Mutating an antibody Fv against Death-on-curing protein

Target, Death-on-curing protein from Actinomycetes: MTEYLDRDDVLVAGAAGVGVEFRVADYGLLDAAVARPQATAFGVDAYPDLFTKAAALLQFLVRNHALVDGNKRTAWAAAWTFLYLNGVELDPDVDVDDAENFINSVVTEGDSQLSELAPELRAFSSE

Starting Fv, VH and VL: VH: QVQLVQSGAEVKKPGASVKVSCKASGYTHTLYQINWVRQATGQGLEWMGGMLVKKGRTGYAQKFQGRVTMTTNTAISTAYMELSSLRSEDTAVYYCVRMLFLPDGFGYYNSEVPWGQGTLVTVSS VL: QSVLTQPPSASGTPGQRVTISCSGSSSNIRLVGLSWYQQLPGTAPKLLIYSGSNRPSGVPDRFSGSKSGTSASLAIGGLQSEDEADYYCAAVESSLNPKIVFGGGTRLTVL

Folding the sequences together gives this model.
């Protein structure tokens, strides 16, 4: 059974990653991000795969500015916290520059599909 | 800030068990981990194991596998560590520690890592 | 032995700078979540440095941390008599089932 983050989970992950300057700009957008992985269409999961769920959460947080600052860092932390809760480990040797380049590409590529982001996110996992 | 208050000192005989409690003064969010660390007199810190509160997921140090059980009662904000088949070398101060480990590859923590006051467990015949 | 190696002791005189090292025993082990703890006699450890180089509120800026690859160090500048304590580094080996590794500890003496 998939373990999902709630609002407080994302707040804890974001505050730890961003630090003392962590502030929410729009709780409505934050709650929308939190709900994204559980979205359904016609009674079935819109995002049935764990990495597609994580990518949906990450993309929403990166693009919709629920936070005053630190949206990218919070998006990364929340996505990997979600994956961690569901038994997926991030590669401990992850390259910071590669992670930053990936996150920046999510910001700038307006037509990015989750079908493309999910495999890229998966590539950071340990094997 | 959050304070961790542990149960009082214990004196046990070899072969017995001990259960130490650790109560948080406030809400402990389910993404926090409760870790247990012990320290024998004049020795260093030894990680025994930890529990992710949200999933009840535990990881125990190999040295304690089969002898240690870590549990929580979230309704009363209390974590427990039970160590069985006690030996004289288990005489130590036992600490609970609340930690947040973000699995983001960069190891960012909450800047607050409260430790309990410690519980002395003495094992003697 | 712990996976993280620290010198068992260090010393300095007031006003000097002392550095305490912490290194992984394997070339493939990263110091994920690298932290430093200060333990004064008879007390619980206290967080001194987190995430390699960050100081919590209330920790003097004469304490600094750094890490590179599998090595890390704690520097204490302007050494004071109250800095006499045991110092431990710690890191995380696996995120799925948490496993924390402590260094063996360094006893700092202020001469």

The site on the target includes helical residues around D9 to G17, R73 to L85 and V96 to I103, along with loop residues near the N terminus and from G87 to D93. It mixes nonpolar and aromatic side chains with charged ones, mostly acidic. Binder residues are marked VH or VL and numbered sequentially along each chain; residues without a chain label belong to the target.

All structures and binding outcomes here are computer predictions, and none is measured. Each variant is built on, and compared with, the working design, meaning the best one so far.

1. Q: What is the predicted binding consequence of L to P at position 102 of VH?

A: Reduced binding is predicted. In CDR-H3, VH L102 rests against A13 and A16. The proline lies against T81 and Y84 instead, and the whole pose shifts. VH F101 picks up Y84 and L85, but VH K54 loses its salt bridge to E3. Proline restricts the backbone and has less reach than leucine, so it probably reshapes the loop. The starting Fv remains the working design.

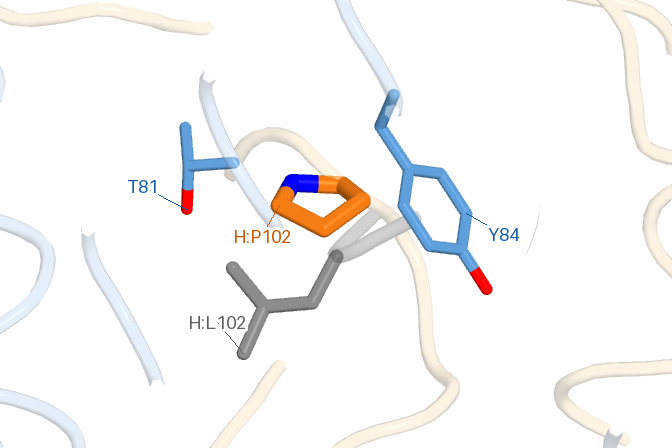
VH L to P at position 102 near T81 and Y84, with the old binder laid onto the new pose, the old side chain gray, the new one orange and target residues blue. Here and below, any dashes link polar atoms that lie close in one sampled model; some don't hold up in repeat predictions, and the text doesn't count them.

2. Q: Are L to Y at position 100 and Y to W at position 108, both in VH, expected to raise or lower affinity?

A: They are expected to lower it. In CDR-H3, the tyrosine keeps the leucine's contact with V12, adds A13 and A16, and hydrogen bonds to T81. However, VH W108 finds no lasting partner where VH Y108 touches G17, and VH L102 loses A13. The larger rings may crowd the loop, though neither can be blamed alone. Both mutations are dropped.

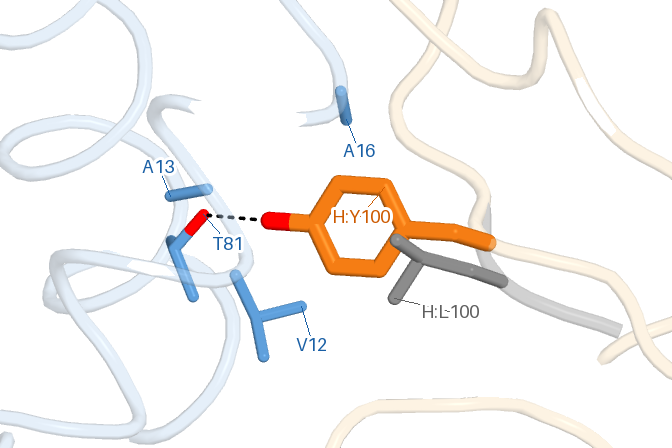
VH L to Y at position 100, with V12, A13, A16 and T81.

3. Q: Does S to G at position 94 of VL reduce predicted affinity?

A: No, predicted affinity stays about the same. This CDR-L3 serine only grazes E89, and the glycine makes no consistent contact. Its neighbour VL S95 loses a backbone hydrogen bond to Y84, while VH K55 gains a salt bridge to E3. The serine side chain seems to contribute little. The working design is unchanged.

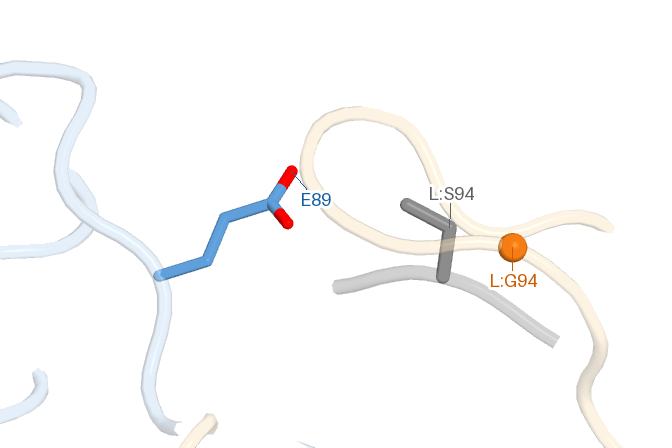
VL S to G at position 94, with E89.

4. Q: How do L to N at position 31 of VH and L to R at position 96 of VL affect the modelled bound state?

A: The modelled bound state is greatly destabilised. VH L31, in CDR-H1, sits among D9, V12, T81 and L85, while VL L96, in CDR-L3, lies along Y84, G87, V88 and E89. The variant has no reliable pose, so its contacts cannot be read. Making both side chains polar plausibly removes important nonpolar packing, but their shares of the loss are unknown. Neither mutation is kept.

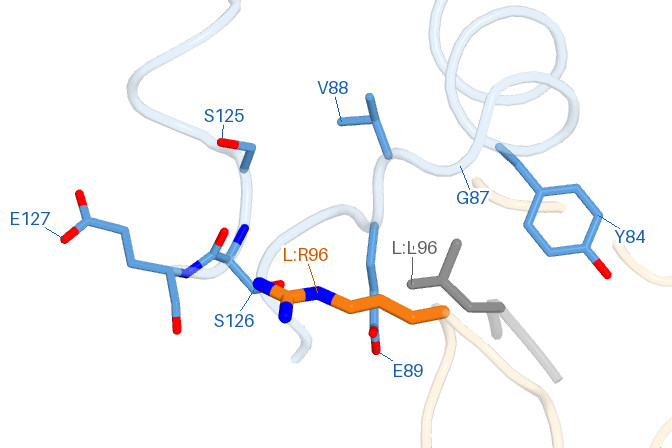
VL L to R at position 96, laid onto the earlier design's pose, with Y84, G87, V88, E89 and S125 to E127.

5. Q: In short, what is the expected effect of L to K at position 31 of VH?

A: It is expected to diminish binding greatly. This single mutation is enough to leave no trustworthy pose. Lysine might seem a good partner for D9, but the leucine also covers V12, L85 and T81. The likely lesson is that this spot needs a nonpolar side chain, which also fits the asparagine in variant 4. The leucine stays.

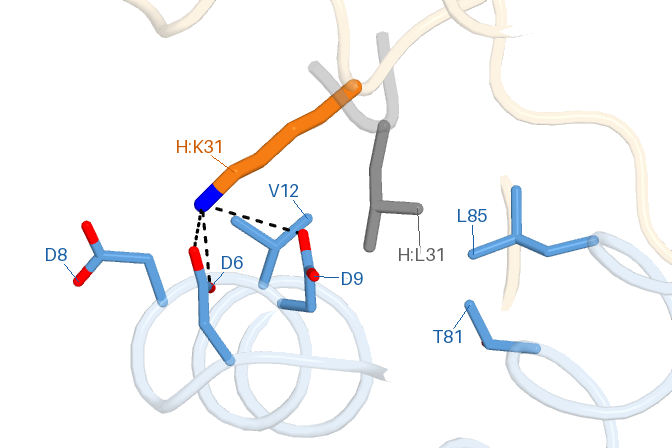
VH L to K at position 31, with D6, D8, D9, V12, T81 and L85.

6. Q: What is the predicted binding consequence of G to L at position 105 of VH with S to G at position 95 of VL?

A: Enhanced binding is predicted. In CDR-H3, the glycine merely brushes L90 and V94, whereas the leucine settles against W76, V96 and A99. In CDR-L3, VL S95 touches Y84 and bonds to it through the backbone; VL G95 makes a backbone hydrogen bond to E89 instead. Covering a nonpolar patch with leucine is a plausible source of the gain, although the two mutations are not separated. Both enter the working design.

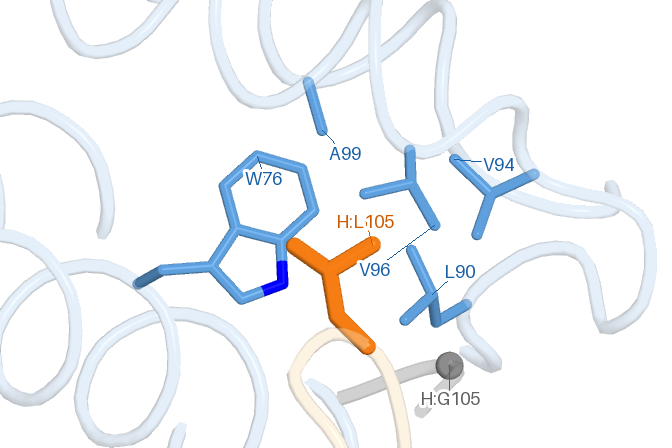
VH G to L at position 105, with W76, L90, V94, V96 and A99.

7. Q: Is L to I at position 100 of VH expected to raise or lower affinity?

A: It is expected to do neither. Isoleucine meets V12 just as leucine does, and lost contacts from VH H29 to D8 and VH Y32 to V12 have little apparent effect. Either branched side chain seems to serve here. The working design keeps leucine.

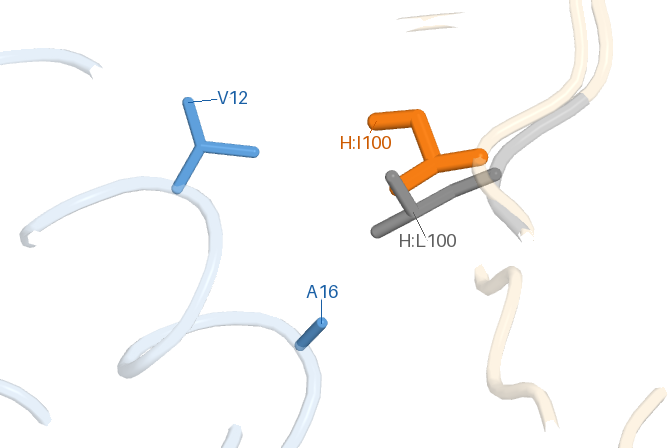
VH L to I at position 100, with V12 and A16.

8. Q: Does K to V at position 55 of VH reduce predicted affinity?

A: No, it raises predicted affinity. In the working design, this CDR-H2 lysine lies against E3 without a salt bridge. Valine keeps that contact and adds L85, and elsewhere VH F106 regains a contact with V96. A compact nonpolar group probably suits the edge of L85 better than a flexible, charged one. The mutation is carried forward.

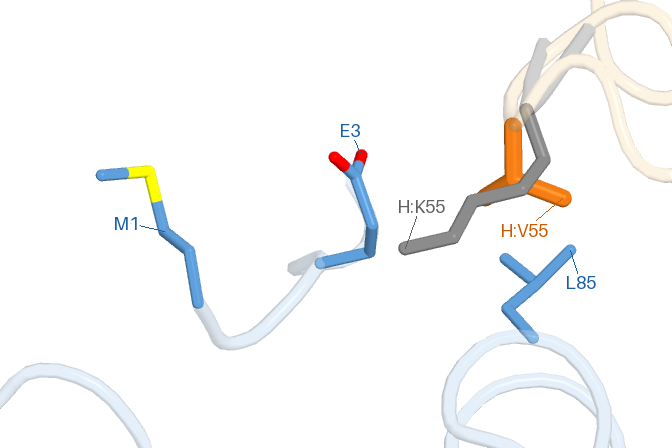
VH K to V at position 55, with M1, E3 and L85.

9. Q: How do H to K at position 29 and K to Y at position 54, both in VH, affect the modelled bound state?

A: The modelled bound state is destabilised. In CDR-H1, VH H29 leans on V12, but the lysine only skims Y4, D6 and D9. In CDR-H2, the tyrosine retains contact with D9 and L85 and hydrogen bonds to D9 and the Y4 backbone, but it cannot form the salt bridge that VH K54 makes with D9. Losing that charge pair, the cover on V12, or both could explain the result. The pair is discarded.

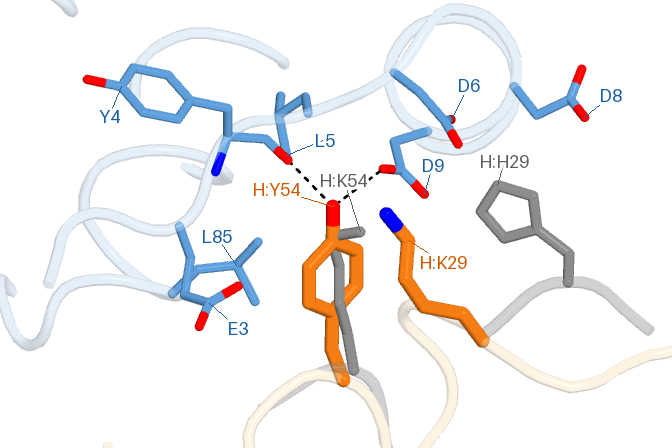
VH K to Y at position 54 and H to K at position 29, with E3, Y4, L5, D6, D8, D9 and L85.

10. Q: Briefly, what is the expected effect of R to L at position 57 and D to Q at position 104, both in VH?

A: They are expected to diminish binding. VH R57, in CDR-H2, hydrogen bonds to the backbone of Y84 and L85 at the end of a helix. Leucine has no side-chain donor and loses touch with the target. In CDR-H3, VH D104 has a salt bridge to R73, which the glutamine exchanges for contact with W76 and A77. Polar links are lost at both positions, so the cost cannot be assigned to one. Neither mutation is kept.

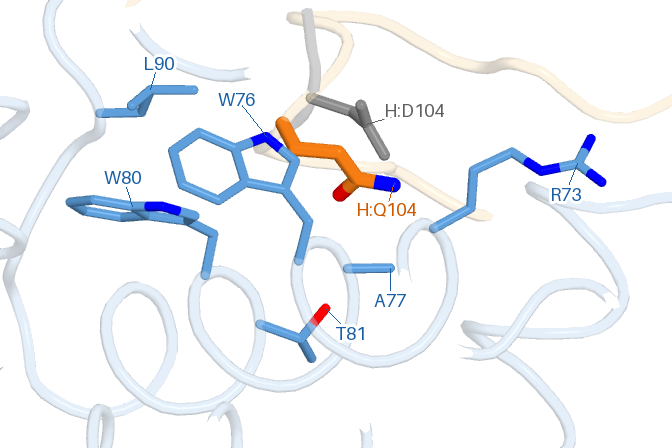
VH D to Q at position 104, with R73, W76, A77, W80, T81 and L90.

11. Q: What is the predicted binding consequence of I to S at position 29 and G to S at position 95, both in VL?

A: Essentially unaltered binding is predicted. In CDR-L1, the isoleucine has no stable contact and the serine just reaches D93, while VL R30 loses its salt bridge to that residue. The restored VL S95 makes backbone hydrogen bonds to Y84 as well as E89. That serine returns with no net penalty hints that VH L105 drives the gain in variant 6, though the second mutation clouds the comparison. The working design stands.

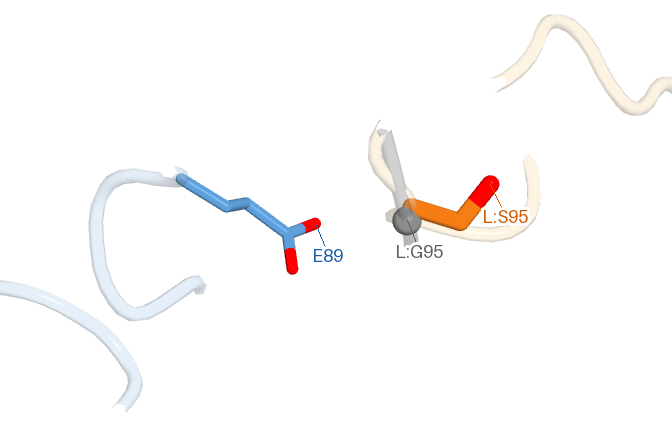
VL G to S at position 95, with E89.

12. Q: Is L to Y at position 105 of VH expected to raise or lower affinity?

A: It is expected to do neither. The leucine now touches W76, and the tyrosine spreads across R73, W76, A99 and E100. The wider contact brings no clear benefit, perhaps because covering W76 is what matters and both residues do so. Leucine is retained.

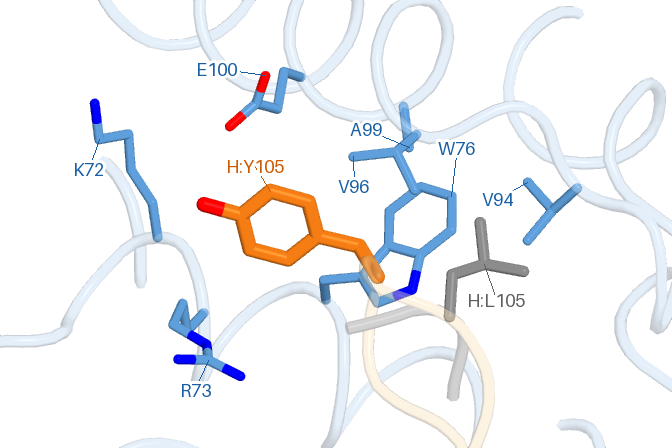
VH L to Y at position 105, with K72, R73, W76, V94, V96, A99 and E100.

13. Q: Do Q to H at position 33 and D to V at position 104, both in VH, reduce predicted affinity?

A: No, they raise predicted affinity. In CDR-H1, the glutamine hardly reaches Y84, whereas the histidine sits against it. The valine gives up the salt bridge to R73, nestles against A16 and G17, and makes a backbone hydrogen bond to W76. VL R30 also switches its salt bridge from D93 to E89. Closer packing at either mutated position may explain the gain. The R73 bridge appears dispensable here, which suggests that its loss alone may not explain variant 10. Both mutations are carried forward.

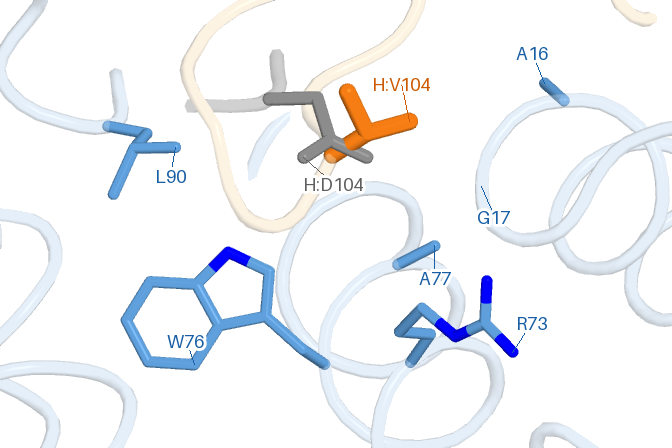
VH D to V at position 104, with A16, G17, R73, W76, A77 and L90.

14. Q: How does F to Q at position 106 of VH affect the modelled bound state?

A: The modelled bound state is about as stable as before. This CDR-H3 phenylalanine rests on V96, which the glutamine touches only faintly. The contact comes and goes in earlier variants and is probably peripheral. The working design keeps phenylalanine.

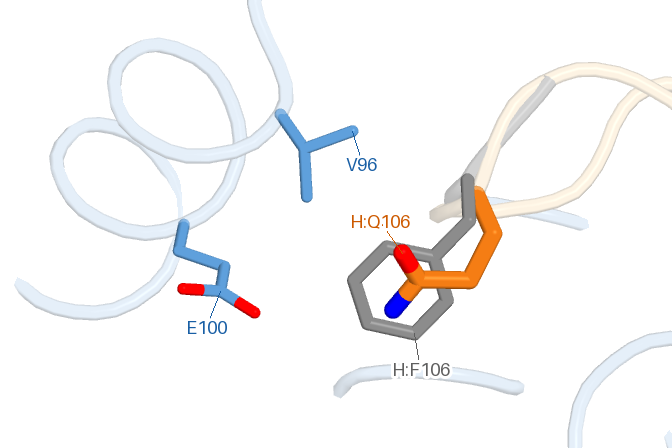
VH F to Q at position 106, with V96 and E100.

The best design overall is variant 13, which is predicted to bind far better than the starting Fv. It carries VH H33, V55, V104 and L105, together with VL G95.

Final Fv: VH: QVQLVQSGAEVKKPGASVKVSCKASGYTHTLYHINWVRQATGQGLEWMGGMLVKVGRTGYAQKFQGRVTMTTNTAISTAYMELSSLRSEDTAVYYCVRMLFLPVLFGYYNSEVPWGQGTLVTVSS VL: QSVLTQPPSASGTPGQRVTISCSGSSSNIRLVGLSWYQQLPGTAPKLLIYSGSNRPSGVPDRFSGSKSGTSASLAIGGLQSEDEADYYCAAVESGLNPKIVFGGGTRLTVL

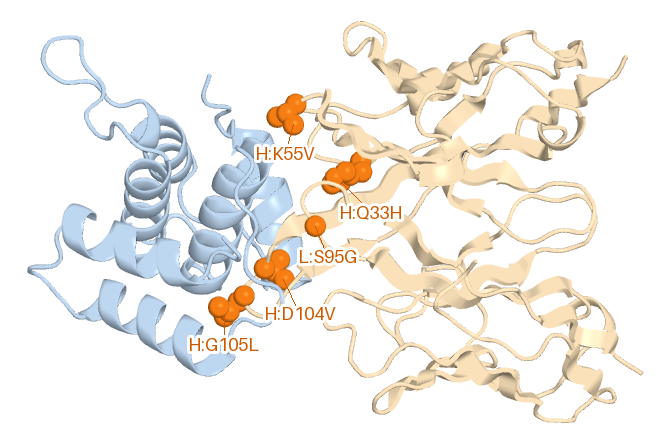
The whole final complex, with the target pale blue, the binder pale orange and side chains that differ from the start as orange spheres.

What does this target want from a binder? The predictions favor nonpolar cover over V12, T81, Y84 and L85. The clearest requirement is VH L31, where leucine is favored and lysine is very costly despite the nearby acids. VH V55 improves on lysine beside L85, and either leucine or isoleucine serves at VH position 100 against V12. Y84 is surrounded by VH H33, L52, F101 and P103 and by VL L96.

In CDR-H3, the predictions favor leucine or tyrosine at VH position 105 against W76, and valine at VH position 104 beside A16 and G17, although both positions improve only in paired mutations. The polar links that appear worth keeping, also on paired evidence, run from VH K54 to D9 and from VH R57 to the Y84 backbone. VH position 106 and VL position 94 tolerate the changes tried.

The predictions argue against proline at VH position 102, enlarging VH positions 100 and 108 together, and making VH L31 and VL L96 both polar. They also give no reason to add a charge simply because an opposite charge lies nearby, or to assume that more contacts will raise predicted affinity.